Designing a helical minibinder against a DUF721 domain-containing protein

The target is a DUF721 domain-containing protein from Gammaproteobacteria, possibly a single domain of it.

Target sequence: MRNNSGLTPINYCFDSKDNNLPRILKHAAYLRELDRKFQSKLPLALRGLCSIANIRENLLVVICYSQLEASKVRMHSRVILQIIQQDFKITAKKLKIIIESS

The binder has 82 residues in three helices and starts as: SSEVLRRFARRVERLRKAVEKVGDEEDAVDVFELLKYLKLQLLEEYAAAMRGGGSPESLEFLERLIREIESLMRQLERRIEQ

The two are predicted to dock like this:
Amino acid sequence: MRNNSGLTPINYCFDSKDNNLPRILKHAAYLRELDRKFQSKLPLALRGLCSIANIRENLLVVICYSQLEASKVRMHSRVILQIIQQDFKITAKKLKIIIESS
Amino acid sequence: SSEVLRRFARRVERLRKAVEKVGDEEDAVDVFELLKYLKLQLLEEYAAAMRGGGSPESLEFLERLIREIESLMRQLERRIEQ
Repeated sequence: MRNNSGLTPINYCFDSKDNNLPRILKHAAYLRELDRKFQSKLPLALRGLCSIANIRENLLVVICYSQLEASKVRMHSRVILQIIQQDFKITAKKLKIIIESS
Repeated sequence: SSEVLRRFARRVERLRKAVEKVGDEEDAVDVFELLKYLKLQLLEEYAAAMRGGGSPESLEFLERLIREIESLMRQLERRIEQ
């Protein structure tokens, strides 16, 4: 059992043989709309602090753009996960926060 | 607009540097997620430019950025494989 790094693409690349641009764009639109609705369900203090980047089995991946934002998001991870589970019916037990330096 | 494209280009460059600095598997997974996220944003921008009559120059620029992101993702996949 090898070659399975957990980074198997759930999205398609531009040059892939099985790449289907309409399907990729539909997925991108789904994540963008999911993020928009998610922000509207967050308590006001948390809005805009993170963006949903990906959903994997049991894992919600969000991106923050500063350590301060990430710290606030981490502090409220339980509420974030409750919202995604109850309001969006997405099974995610853990929150992963990635900081993208500006 | 060219300001949007320049911001995308700077993000791609920062991620290229991050790929060069990846030290372990957990770091590689994080950078890969950032690349995937940026790729989706670039593809949406490309599609919008196609619908809105974006210049051939801007479409070529976006395509180049997308191909660079895909190349970086392949580099990371090879490192994570071992």

The target's site combines a helix-and-loop region, including F14, L25, A28 and R32, with strands carrying hydrophobic A53, V61, I63 and I98 alongside polar N54, R56, K96 and E100. The binder's second helix spans both. All structures and binding outcomes here are computed, reflecting a model's assessment of the interface rather than any measurement. Each design edits the running best, initially the starting binder.

1. S2E changes a first-helix residue without stable target contacts. E33D shortens a second-helix glutamate that hydrogen-bonds to target N54, pairs with R56 and rests against V61 and I98. The modelled interface deteriorates sharply. D33 keeps all these partners, so its contacts do not explain the loss.

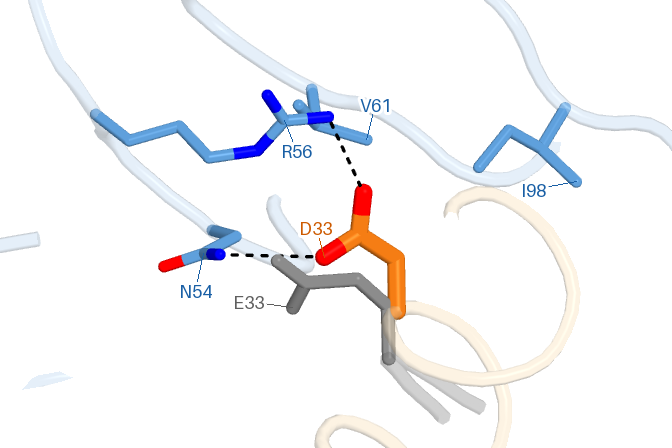
E33D with target N54, R56, V61 and I98, showing the old side chain in gray, the new in orange and target residues in blue. The close-ups each come from a single predicted structure, whose polar contacts are dashed; some don't hold up in repeat predictions, and the text doesn't count them.

2. E33D is paired with K39Q, at a second-helix lysine that grazes target Y12 and C13. The predicted effect is strongly negative. D33 retains its partners and Q39 meets target I24, but the binder shifts and its L34 loses target I63. The shared edit suggests that aspartate is too short to hold the same arrangement.

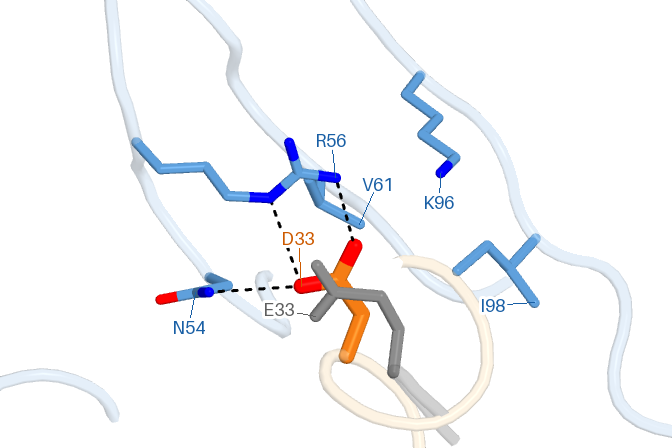
E33D beside target N54, R56, V61, K96 and I98.

3. R11Q replaces a first-helix arginine salt-bridged to target E100, while E33K reverses the charge facing target R56. Binding is predicted to weaken greatly. The binder cannot be placed reliably; a lost salt bridge and repulsion from target R56 could both contribute.

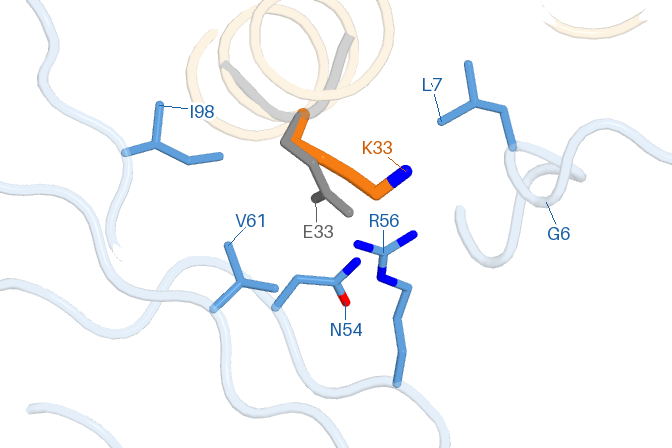
E33K overlaid on the earlier pose, near target N54, R56 and I98.

4. A47G removes a second-helix methyl group touching target L25, and E81K alters a third-helix residue with no lasting partner. The predicted effect is a large loss. No dependable pose emerges. Glycine may cost packing and helix stability, though the edits are not separated.

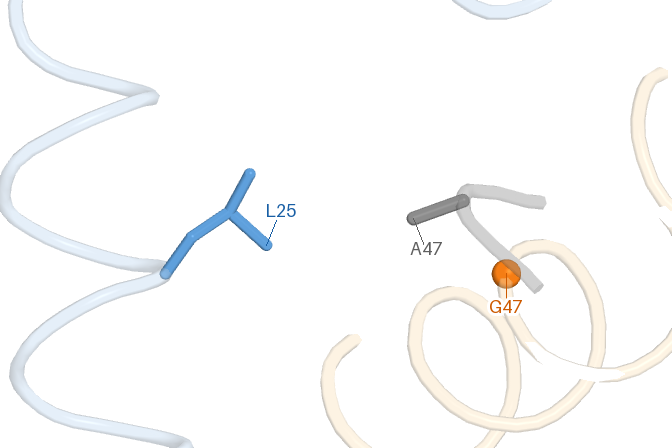
A47G beside target L25.

5. L40I and E44R change second-helix residues that both touch target A28, with E44 also salt-bridged to target R32. The modelled interface deteriorates severely, leaving the binder's position uncertain. The new arginine plausibly repels target R32, and β-branched isoleucine may suit the helix less well.

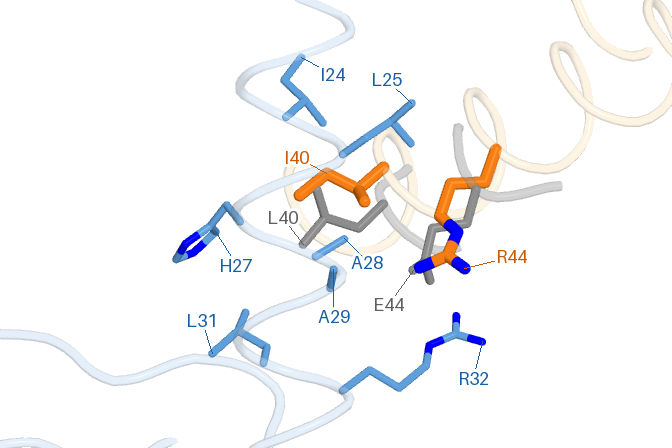
E44R and L40I near target A28, A29 and R32.

6. F32R replaces a second-helix ring lying against target L7, and E33A removes the carboxylate engaging target N54 and R56. Together they are predicted to weaken binding drastically. New contacts cannot be assigned; lost hydrophobic packing, lost polar bonds or both may be responsible.

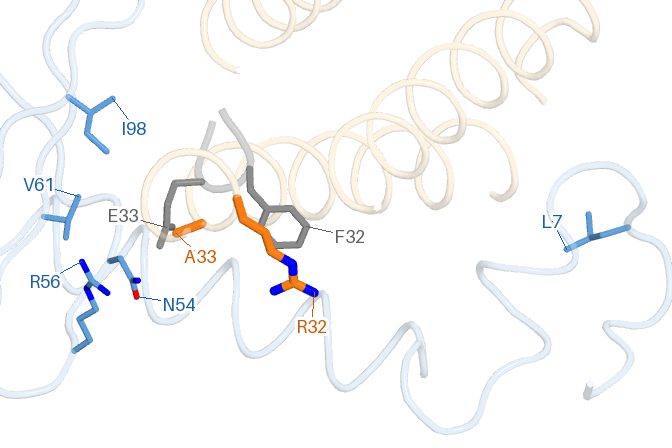
E33A and F32R with target L7, N54 and R56.

7. L34F enlarges a second-helix leucine nestled among target I63, I98 and E100, while I66L alters a third-helix contact with target F14. Predicted binding falls steeply. F34 meets target A53 and I63, L66 has no steady partner, and binder E33 loses its bonds to target N54 and R56. The bulky ring may force this shift.

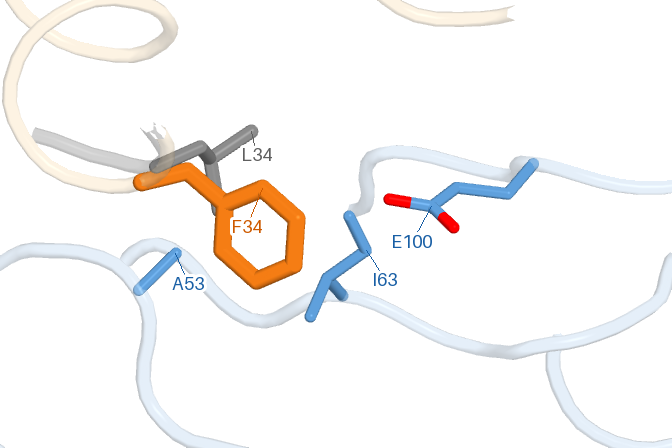
L34F near target A53, I63 and E100, with the old binder overlaid on the new pose.

8. D30N neutralizes a second-helix aspartate that pairs with target K96 and touches I98; E81T changes a noncontacting residue. Predicted binding is essentially unchanged, and neither edit is kept. Although the pose moves, N30 hydrogen-bonds to target K96 and still touches I98, suggesting that a neutral partner suffices here.

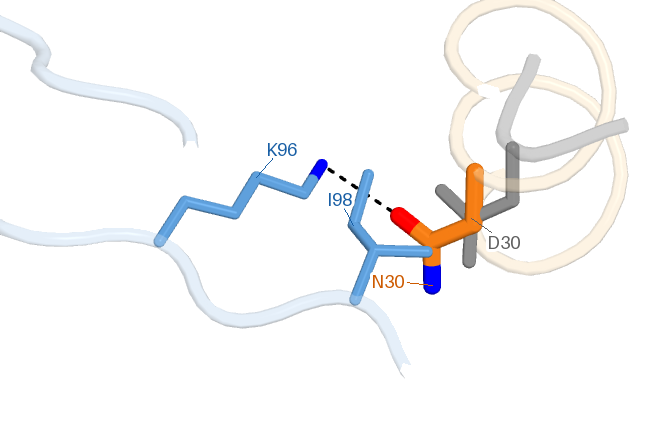
D30N beside target K96 and I98.

9. L40G removes a side chain resting on target A28, and E44L replaces the glutamate paired with target R32. The modelled interface improves, and this becomes the running best. In a shifted pose, G40 only brushes target A28, while L44 lies against target A28, A29 and R32. Leucine probably suits these alanines and the arginine's aliphatic stem, and glycine may make room, but neither edit is tested alone.

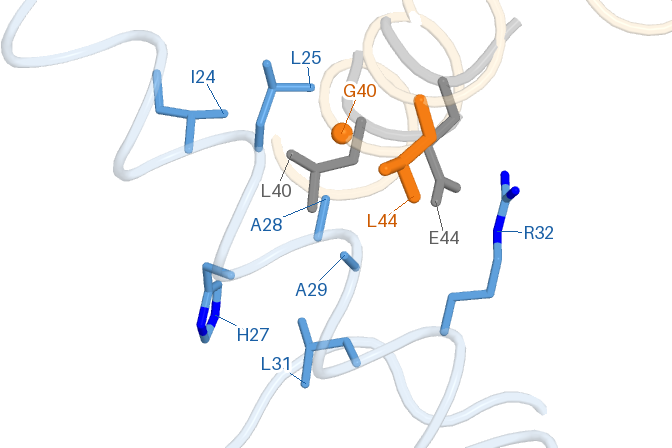
E44L and L40G near target A28, A29 and R32.

10. E33A again removes the partner of target N54 and R56, now with Y46N, at a second-helix tyrosine touching target F14. The predicted effect is heavily negative. No pose is trustworthy, consistent with a need for binder E33, although losing the aromatic ring may also matter.

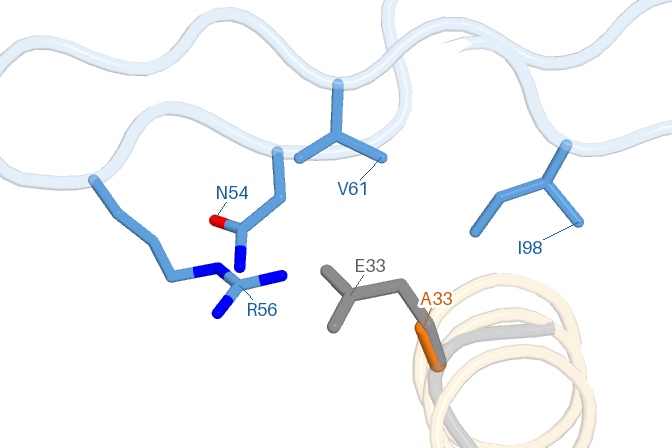
E33A overlaid on the earlier pose, with target N54, R56, V61 and I98.

11. E33V makes that same glutamate hydrophobic, and L44K replaces the leucine against target A28, A29 and R32. The pair is predicted to weaken binding greatly. The binder's placement is unresolved, but valine cannot supply glutamate's polar bonds, and lysine may repel target R32.

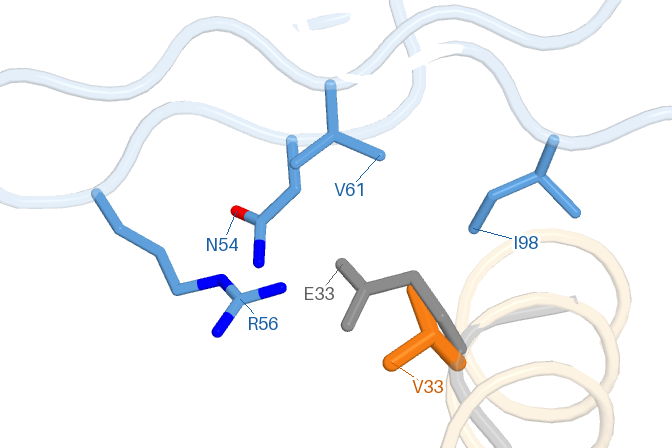
E33V overlaid on the earlier pose, with target N54, R56, V61 and I98.

12. L34K replaces the leucine among target I63, I98 and E100, while M50V shortens a second-helix residue touching target T8. The modelled interface deteriorates. K34 keeps target I98 and hydrogen-bonds to the I99 backbone but loses I63 and E100; V50 skims target S5. Lysine's flexible chain may only partly replace leucine's packing.

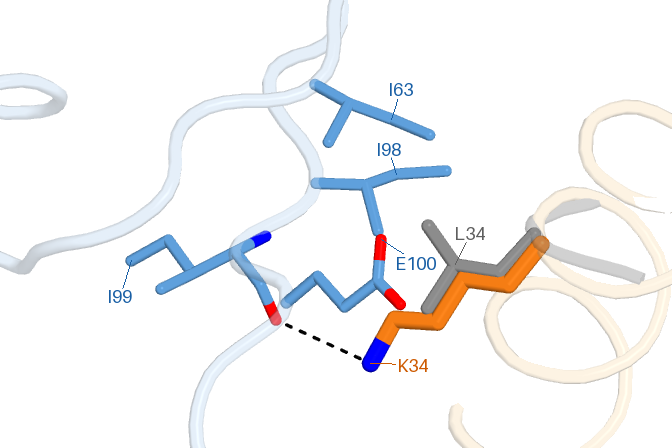
L34K among target I63, I98, I99 and E100.

13. L34F enlarges the same leucine, alongside L43Q, at a second-helix residue contacting target F14 and L21. A large drop in binding is predicted. With no reliable pose, crowding at the strands and a polar amide facing hydrophobic residues remain tentative explanations.

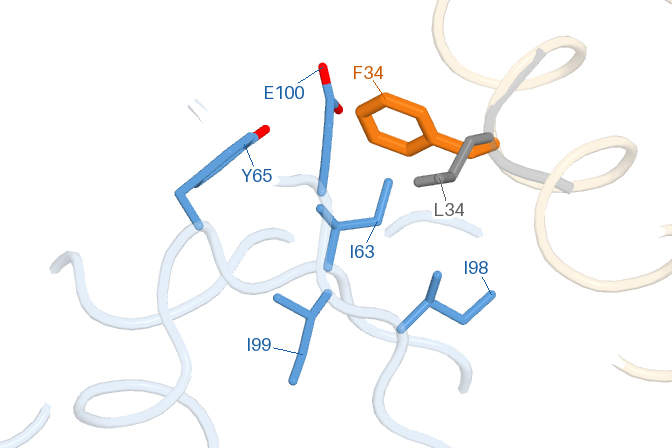
L34F overlaid on the earlier pose, near target I63, I98 and E100.

14. R11Q removes the charge paired with target E100, and Y37E replaces a second-helix ring covering target A53 and I63. The modelled interface deteriorates greatly. Its geometry is uncertain, but a carboxylate probably suits this nonpolar patch poorly, compounding any cost of the lost salt bridge.

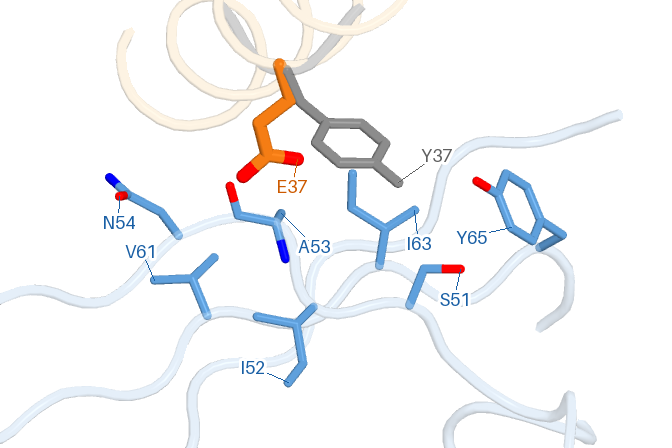
Y37E overlaid on the earlier pose, near target S51, A53 and I63.

15. D30A trims the partner of target K96, while Y37L exchanges the ring on target A53 and I63 for a smaller hydrophobe. The predicted effect is sharply negative, with no settled pose. Alanine cannot offer the hydrogen bond that asparagine made, and leucine may cover the patch incompletely.

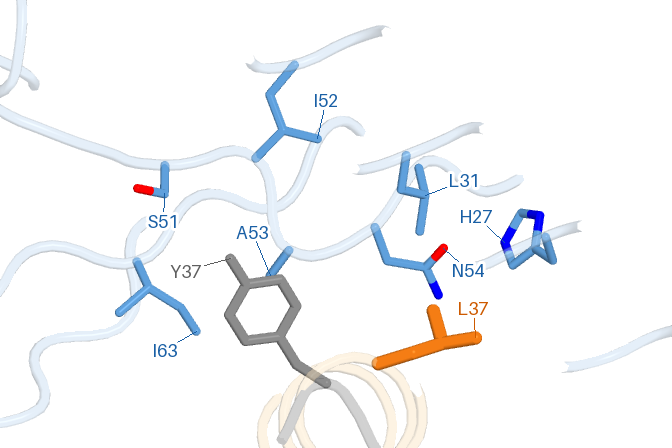
Y37L near target S51, A53 and I63.

16. D30Q lengthens and neutralizes the residue against target K96 and I98. R67M replaces a third-helix arginine that has no stable contact in the running best. This design is predicted to weaken binding. M67 gains target C13, but Q30 scarcely meets target K96 or I98, suggesting that length matters at binder position 30.

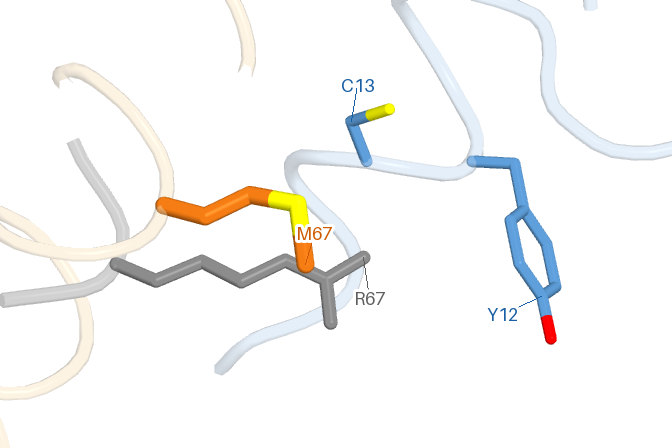
R67M beside target Y12 and C13.

17. V29S and V31L change second-helix valines, the former grazing target K96 and the latter lacking a steady partner. The predicted effect is positive, and both edits enter the running best. Neither new residue holds a target contact, so direct contacts do not explain the gain; replacing β-branched valines might help the helix.

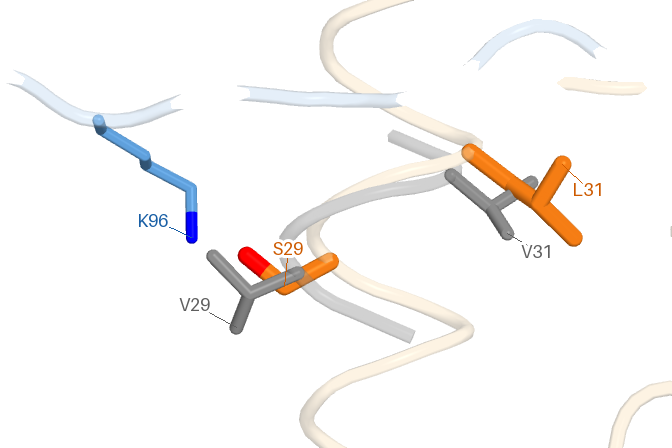
V29S and V31L with target K96.

18. R11K alters the partner of target E100. R67P replaces an arginine that now hydrogen-bonds to the backbone of target Y12 and touches C13. Predicted binding weakens severely, and the binder has no well-defined placement. Proline probably disrupts the third helix, while lysine may reach target E100 less easily.

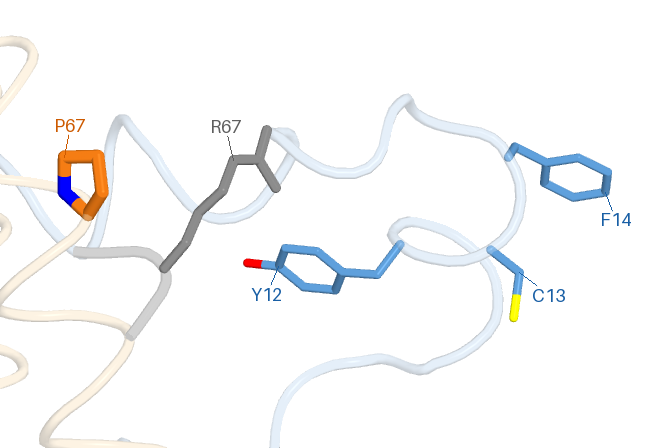
R67P near target Y12, C13 and F14.

19. D24S changes a loop residue without lasting contacts, and L34I moves the branch point of the leucine among target I63, I98 and E100. The modelled interface deteriorates steeply. I34 meets target A53, I63 and I98, the binder shifts, and its E33 loses target R56 and V61. As with phenylalanine, a changed shape may displace the neighbouring glutamate.

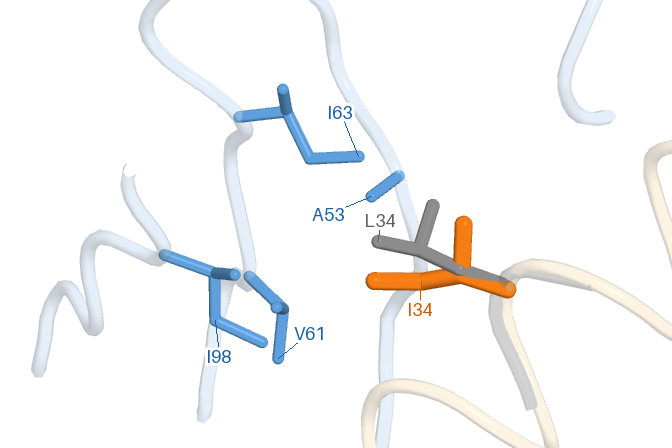
L34I near target A53, V61, I63 and I98, with the old binder overlaid on the new pose.

The overall best is design 17, which carries V29S, V31L, L40G and E44L. Its interface is confidently modelled, and it is predicted to bind better than the starting binder.

Final sequence: SSEVLRRFARRVERLRKAVEKVGDEEDASDLFELLKYLKGQLLLEYAAAMRGGGSPESLEFLERLIREIESLMRQLERRIEQ

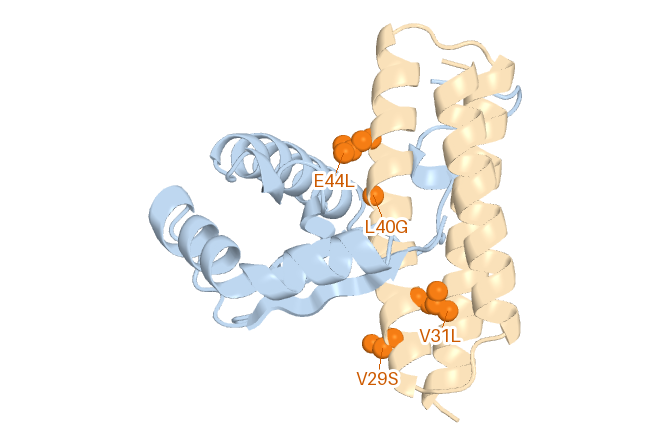
The final complex, with the target pale blue, the binder pale orange and side chains that differ from the start as orange spheres.

The predictions favor a second helix that bridges both regions of the site, although paired edits make each position's role an inference. Over the strands, they favor glutamate at binder position 33 for target N54 and R56, leucine at 34 for target I63 and I98, and tyrosine at 37 for target A53 and I63. Binder position 30 suits a short polar partner for target K96, either aspartate or asparagine, and binder R11 adds a salt bridge to target E100.

Over the helical region, they favor leucine at binder position 44, together with glycine at 40, against target A28, A29 and R32. In the final model, binder E45 supplies the salt bridge to target R32, and binder L43 and I66 cover target F14. Binder S29 and L31 are jointly favored without steady contacts. The predictions argue against replacing binder E33, reshaping L34, placing positive charge at 44, making 37 acidic or 43 polar, and putting proline in the third helix.